The target is a bacterial toxin-antitoxin system YwqK family antitoxin: MAFDSQSRTLFVAEIPYESGQIRFRYARYLAPDGAKWVRHGLFVAYHRDGTIASEGEYVHGLEQGLWSSYHENGTLAARGHYADGVETGTWQYWNDQGDPEASERHEADSPRGSE

The starting antibody Fv, numbered sequentially along each chain, is: VH: QVQLVQSGAEVKKPGASVKVSCKAFGYIPDFSYIHWVRQAPGQGLEWVGWIEYYFPNTRYAQKFQGRVTMTRDTSISTAYMELSRLRSDDTAVYYCARYEKFKREPTESWGQGTMVTVSS VL: DIQMTQSPSSVSASVGDRVTIACQASQYIQIFLNWYQQRPGKAPQLLIYKASNLQSGVPSRFSGSGSGTDFTLTINSLQPEDFATYYCQQSYRTPWTFGGGTKLEIK

Every structure and binding outcome here is predicted by computer rather than measured.

## Design 1: VH D30R

VH D30, in CDR-H1, forms a salt bridge with target R23 and rests against target F24. With arginine there, the design ranks far lower than the start. No reliable pose emerges, but placing a positive charge beside R23 probably turns attraction into repulsion.

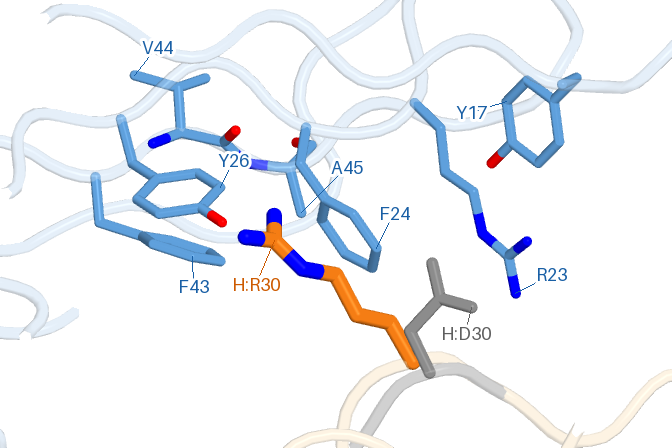
VH D30R overlaid on the starting pose near target R23 and F24, with the old side chain gray, the new one orange and target residues blue. These views use one predicted model apiece and draw its polar contacts as dashes; the description keeps to bonds found in a majority of the models.

## Design 2: VH F55M

Methionine replaces VH F55, a CDR-H2 ring nestled among target F24, Y26, R39 and F43. The design ranks lower. In a shifted pose, methionine gains a backbone hydrogen bond to R39 but loses F24, suggesting that a flexible chain fills this aromatic patch less well.

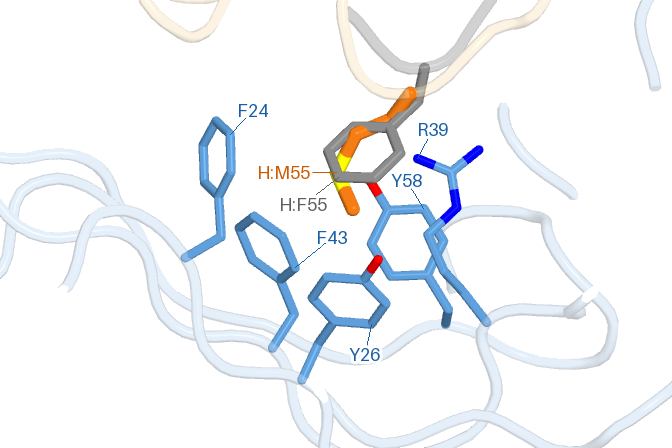
VH F55M among target F24, Y26, R39 and F43.

## Design 3: VH D30T

VH D30, the partner of target R23 and F24, becomes threonine, and the result ranks lower. The pose moves, and threonine still touches F24 but offers R23 only a hydrogen bond. A neutral hydroxyl apparently cannot replace the negative charge.

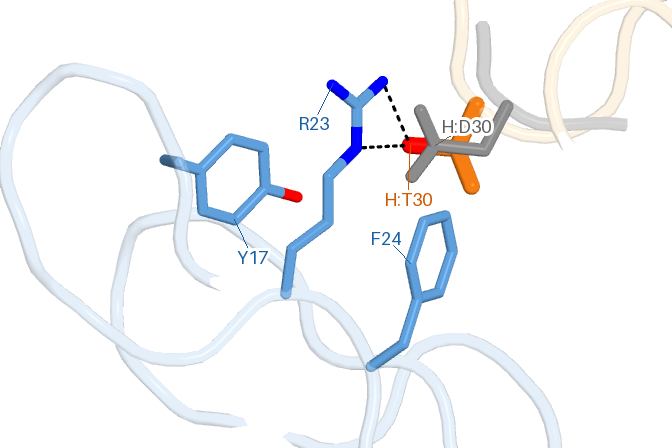
VH D30T beside target Y17, R23 and F24.

## Design 4: VH N57D

VH N57, in CDR-H2, only grazes target R39 and G61. Aspartate here ranks higher, making this design the running best. The similarly sized acid forms a salt bridge with R39, the likely source of the gain, and VH D30 also settles against target R23.

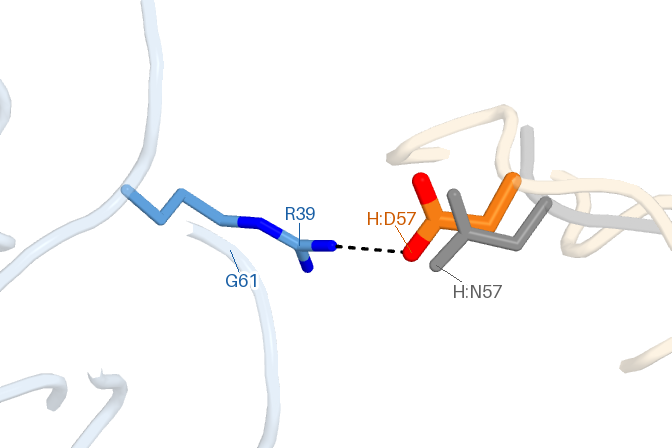
VH N57D with target R39 and G61.

## Design 5: VH D30L

With VH N57D carried forward, leucine replaces VH D30, which pairs with target R23 and touches F24. This ranks lower than the running best. Leucine contacts target Y17, R23, F24 and A45, yet the broader hydrophobic contact seems not to repay the lost salt bridge.

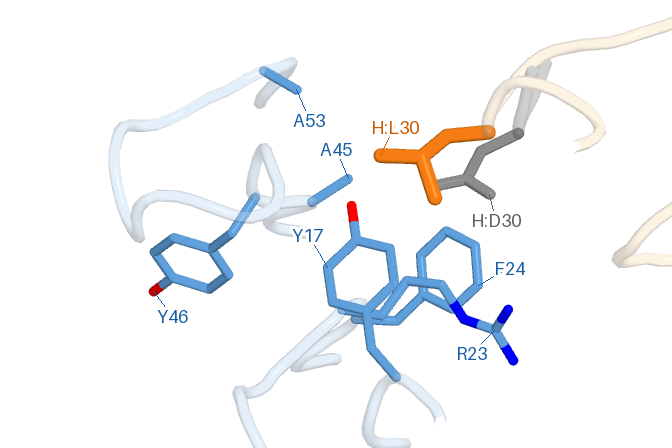
VH D30L among target Y17, R23, F24 and A45.

## Design 6: VH F55Q

Glutamine takes the place of VH F55 against target F24, Y26, R39 and F43. The design ranks far lower and yields no dependable pose. A polar amide is probably a poorer match for these rings than even methionine.

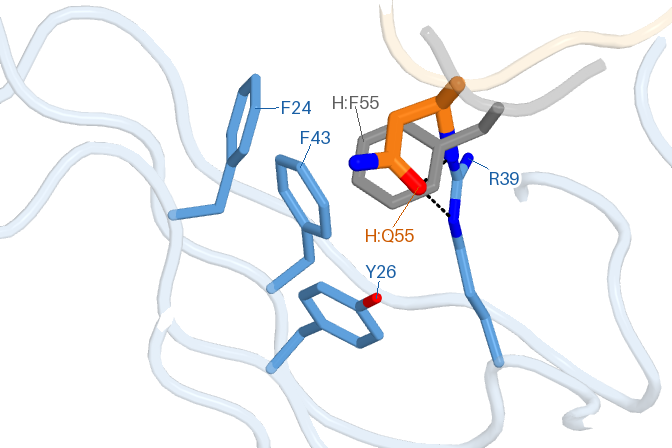
VH F55Q with target F24, Y26, R39 and F43.

## Design 7: VH R104L

VH R104, in CDR-H3, makes a salt bridge with target E87. A leucine here ranks about the same and is not kept. The pose shifts, leucine lies against target Y93 and A102, and VH E52 pairs with target R39, which may offset the lost bridge.

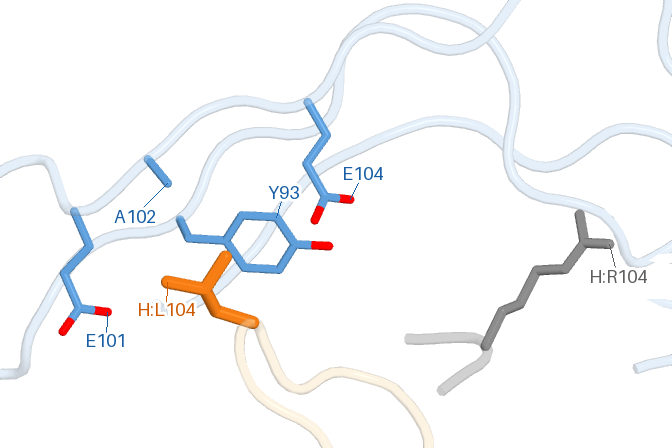
VH R104L near target Y93 and A102, with the earlier binder overlaid on the new pose.

## Design 8: VL Q30R

VL Q30, in CDR-L1, leans on target H106. Changing it to arginine ranks lower. Arginine hydrogen-bonds to the backbone of target R105, but the binder moves, separating VH F31 from target A45 and VH F102 from target S54. Those losses may outweigh the new bond.

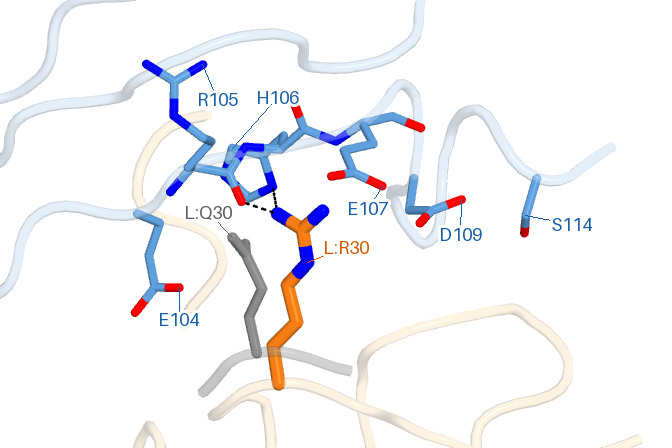
VL Q30R beside target R105 and H106.

## Design 9: VH D30T and VH F102T

Threonines replace both VH D30, beside target R23 and F24, and VH F102, whose CDR-H3 ring contacts target S54, W67, S69 and Y82. The pair ranks far lower. The bridge to R23 becomes a hydrogen bond, and VH T102 retains only S69. Losing the ring probably adds to the cost seen for D30T alone.

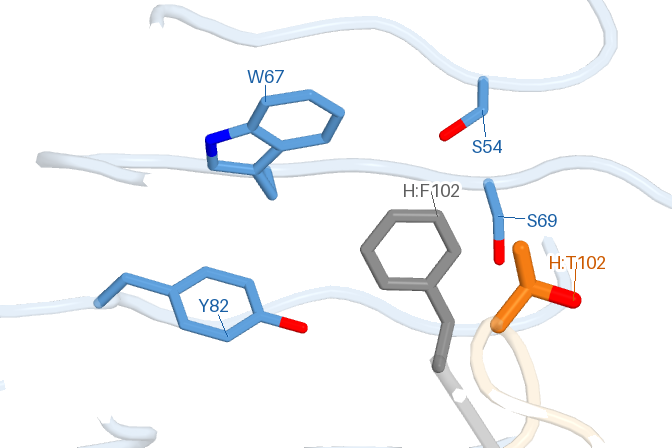
VH F102T among target S54, W67, S69 and Y82.

## Design 10: VH R104S

Serine replaces VH R104, the partner of target E87. The design ranks roughly level with the running best, which stays in place. Serine touches target Y93 in an altered pose. As with leucine, the salt bridge appears dispensable at this stage.

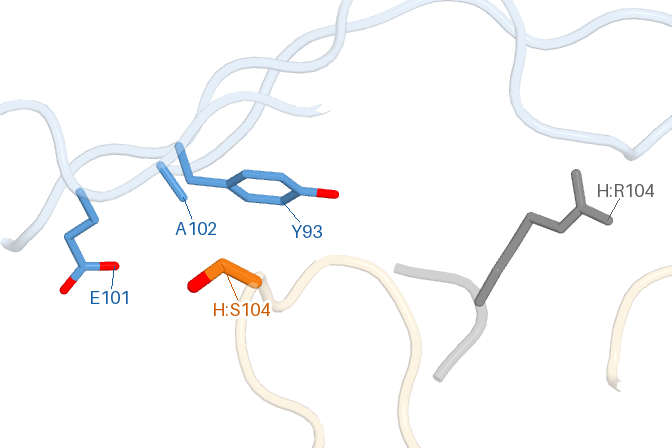
VH R104S near target Y93, with the earlier binder overlaid on the new pose.

## Design 11: VH D30Q and VL R93Q

Glutamines replace VH D30, paired with target R23, and VL R93, which touches target V86 from CDR-L3. Together they rank far lower. VH Q30 hydrogen-bonds to target Y17 and the Y46 backbone but leaves R23, while VL Q93 finds no lasting contact. Either loss could contribute.

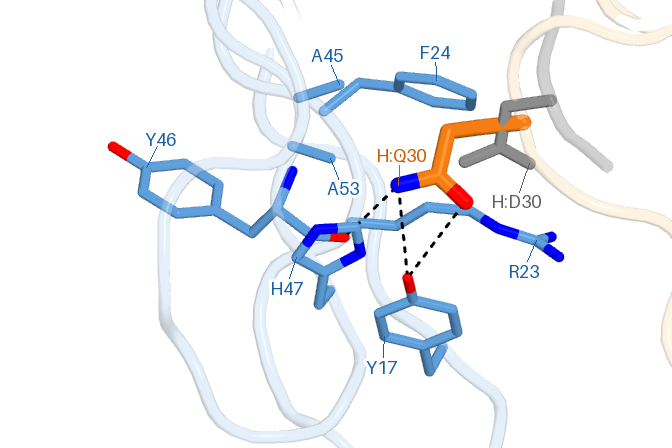
VH D30Q near target Y17, R23, F24 and Y46.

## Design 12: VH D30N and VH F55L

VH D30, bridged to target R23, becomes asparagine, and VH F55, against target F24, Y26, R39 and F43, becomes leucine. This combination ranks far lower. Asparagine hydrogen-bonds to R23 without pairing charges, leucine loses R39, and VH F102 slips off target S54 and S69. Even conservative mutations seem able to unsettle the interface when combined.

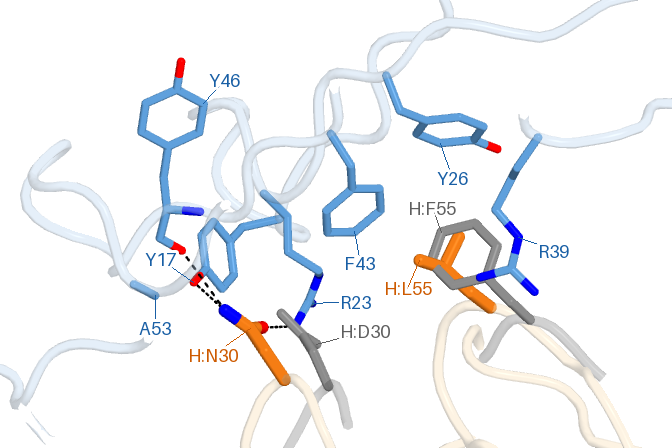
VH D30N and VH F55L with target R23, Y26, R39 and F43.

## Design 13: VH P56G and VL N53Y

Neither VH P56 in CDR-H2 nor VL N53 in CDR-L2 touches the target consistently. With glycine and tyrosine respectively, the design ranks higher and becomes the running best.

VH G56 still makes no stable contact, and VL Y53 merely brushes target E101. The pose changes, however: VH R59 hydrogen-bonds to the backbone of target G85, VH K101 meets target Y82, and VH F102 trades Y82 for target W91. VH E52 also escapes the like charge of target E63. Glycine may let the loop resettle, but neither mutation is tested alone, so neither can take the credit.

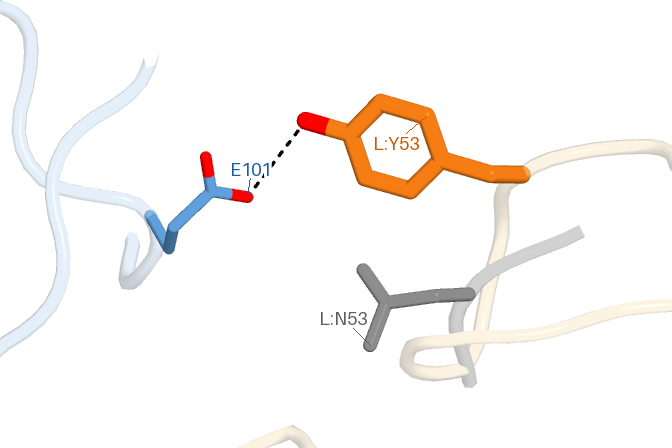
VL N53Y beside target E101.

## Design 14: VH D30N and VL Q30R

On the new running best, asparagine replaces VH D30, still paired with target R23, and arginine replaces VL Q30, now hydrogen-bonded to the backbone of target W91. The result ranks lower. Asparagine reduces the bridge to a hydrogen bond, and arginine leaves W91 to skim the surface. Both losses plausibly matter.

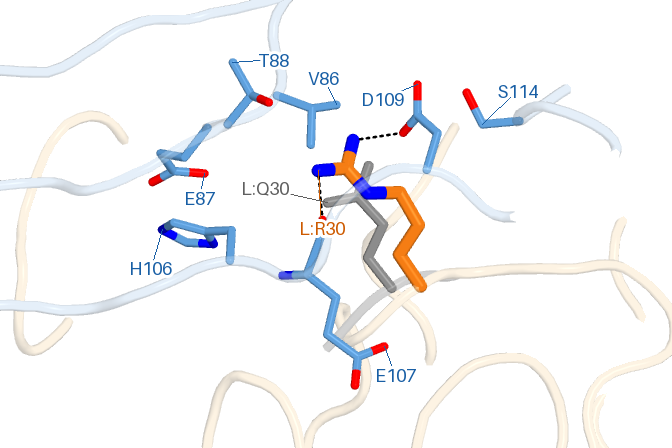
VL Q30R near target V86, E87 and T88, with the earlier binder overlaid on the new pose.

## Design 15: VH F31R and VL Q30L

VH F31, resting on target F43 and A45, becomes arginine, while VL Q30, bonded to the target W91 backbone, becomes leucine. The design ranks far lower. Arginine makes only glancing contacts, and leucine lies against target S103 and E104. Lost hydrophobic packing and the missing hydrogen bond are both possible causes.

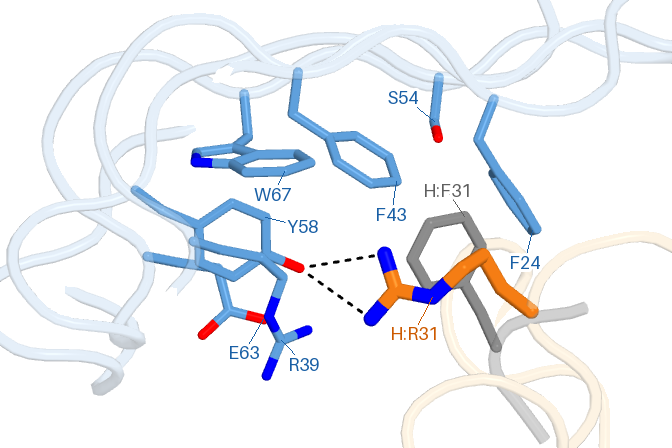
VH F31R near target F43, S54, Y58, E63 and W67.

## Design 16: VL K50V

VL K50, in CDR-L2, forms a salt bridge with target E101. Valine in its place ranks far lower. It hardly reaches target E104, and the shifted binder also loses the links from VH R59 to target G85 and VH R104 to target E87. The lysine's bridge may help hold the whole Fv in position.

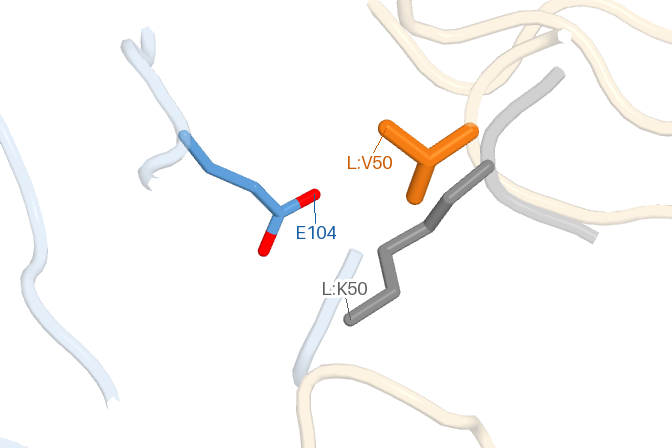
VL K50V near target E104, with the earlier binder overlaid on the new pose.

## Design 17: VH F55L and VH F102V

Leucine replaces VH F55, against target F24, Y26, R39 and F43, and valine replaces VH F102, against target S54, W67, S69 and W91. These mutations rank far lower. Leucine loses Y26 and valine scarcely meets the target, suggesting that smaller aliphatic groups cannot cover the surfaces that the rings do.

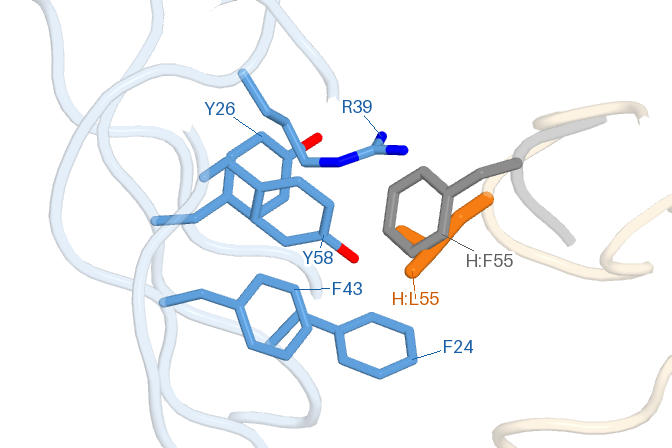
VH F55L among target F24, Y26, R39 and F43.

## What the predictions favor

The overall best is design 13, which carries VH P56G, VH N57D and VL N53Y and ranks far higher than the start, with a confidently predicted interface: VH: QVQLVQSGAEVKKPGASVKVSCKAFGYIPDFSYIHWVRQAPGQGLEWVGWIEYYFGDTRYAQKFQGRVTMTRDTSISTAYMELSRLRSDDTAVYYCARYEKFKREPTESWGQGTMVTVSS VL: DIQMTQSPSSVSASVGDRVTIACQASQYIQIFLNWYQQRPGKAPQLLIYKASYLQSGVPSRFSGSGSGTDFTLTINSLQPEDFATYYCQQSYRTPWTFGGGTKLEIK

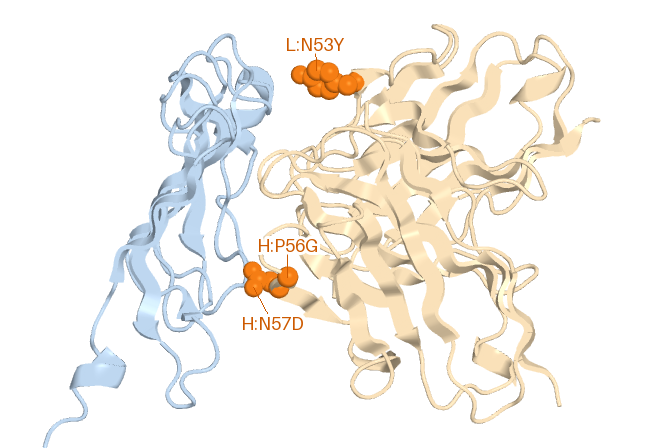
The final complex, with the target pale blue, the binder pale orange and side chains that differ from the start as orange spheres.

The predictions favor aromatic rings against the target's strands: VH F55 on target F24, Y26 and F43, VH F31 on target F43 and A45, and VH F102 on target W67 and W91. The evidence is clearest for VH F55, since the other two change only in paired mutations.

Around these rings they favor complementary charges: acids at VH 30 and VH 57 for target R23 and R39, and lysine at VL 50 for target E101. Glycine at VH 56 and tyrosine at VL 53 are favored as a pair, while VH 104 tolerates leucine or serine before that pair is added.

The changes to avoid, by these predictions, are neutralizing or reversing the charge at VH 30, removing it at VL 50, placing arginine at VL 30, and exchanging the phenylalanines for smaller or polar side chains.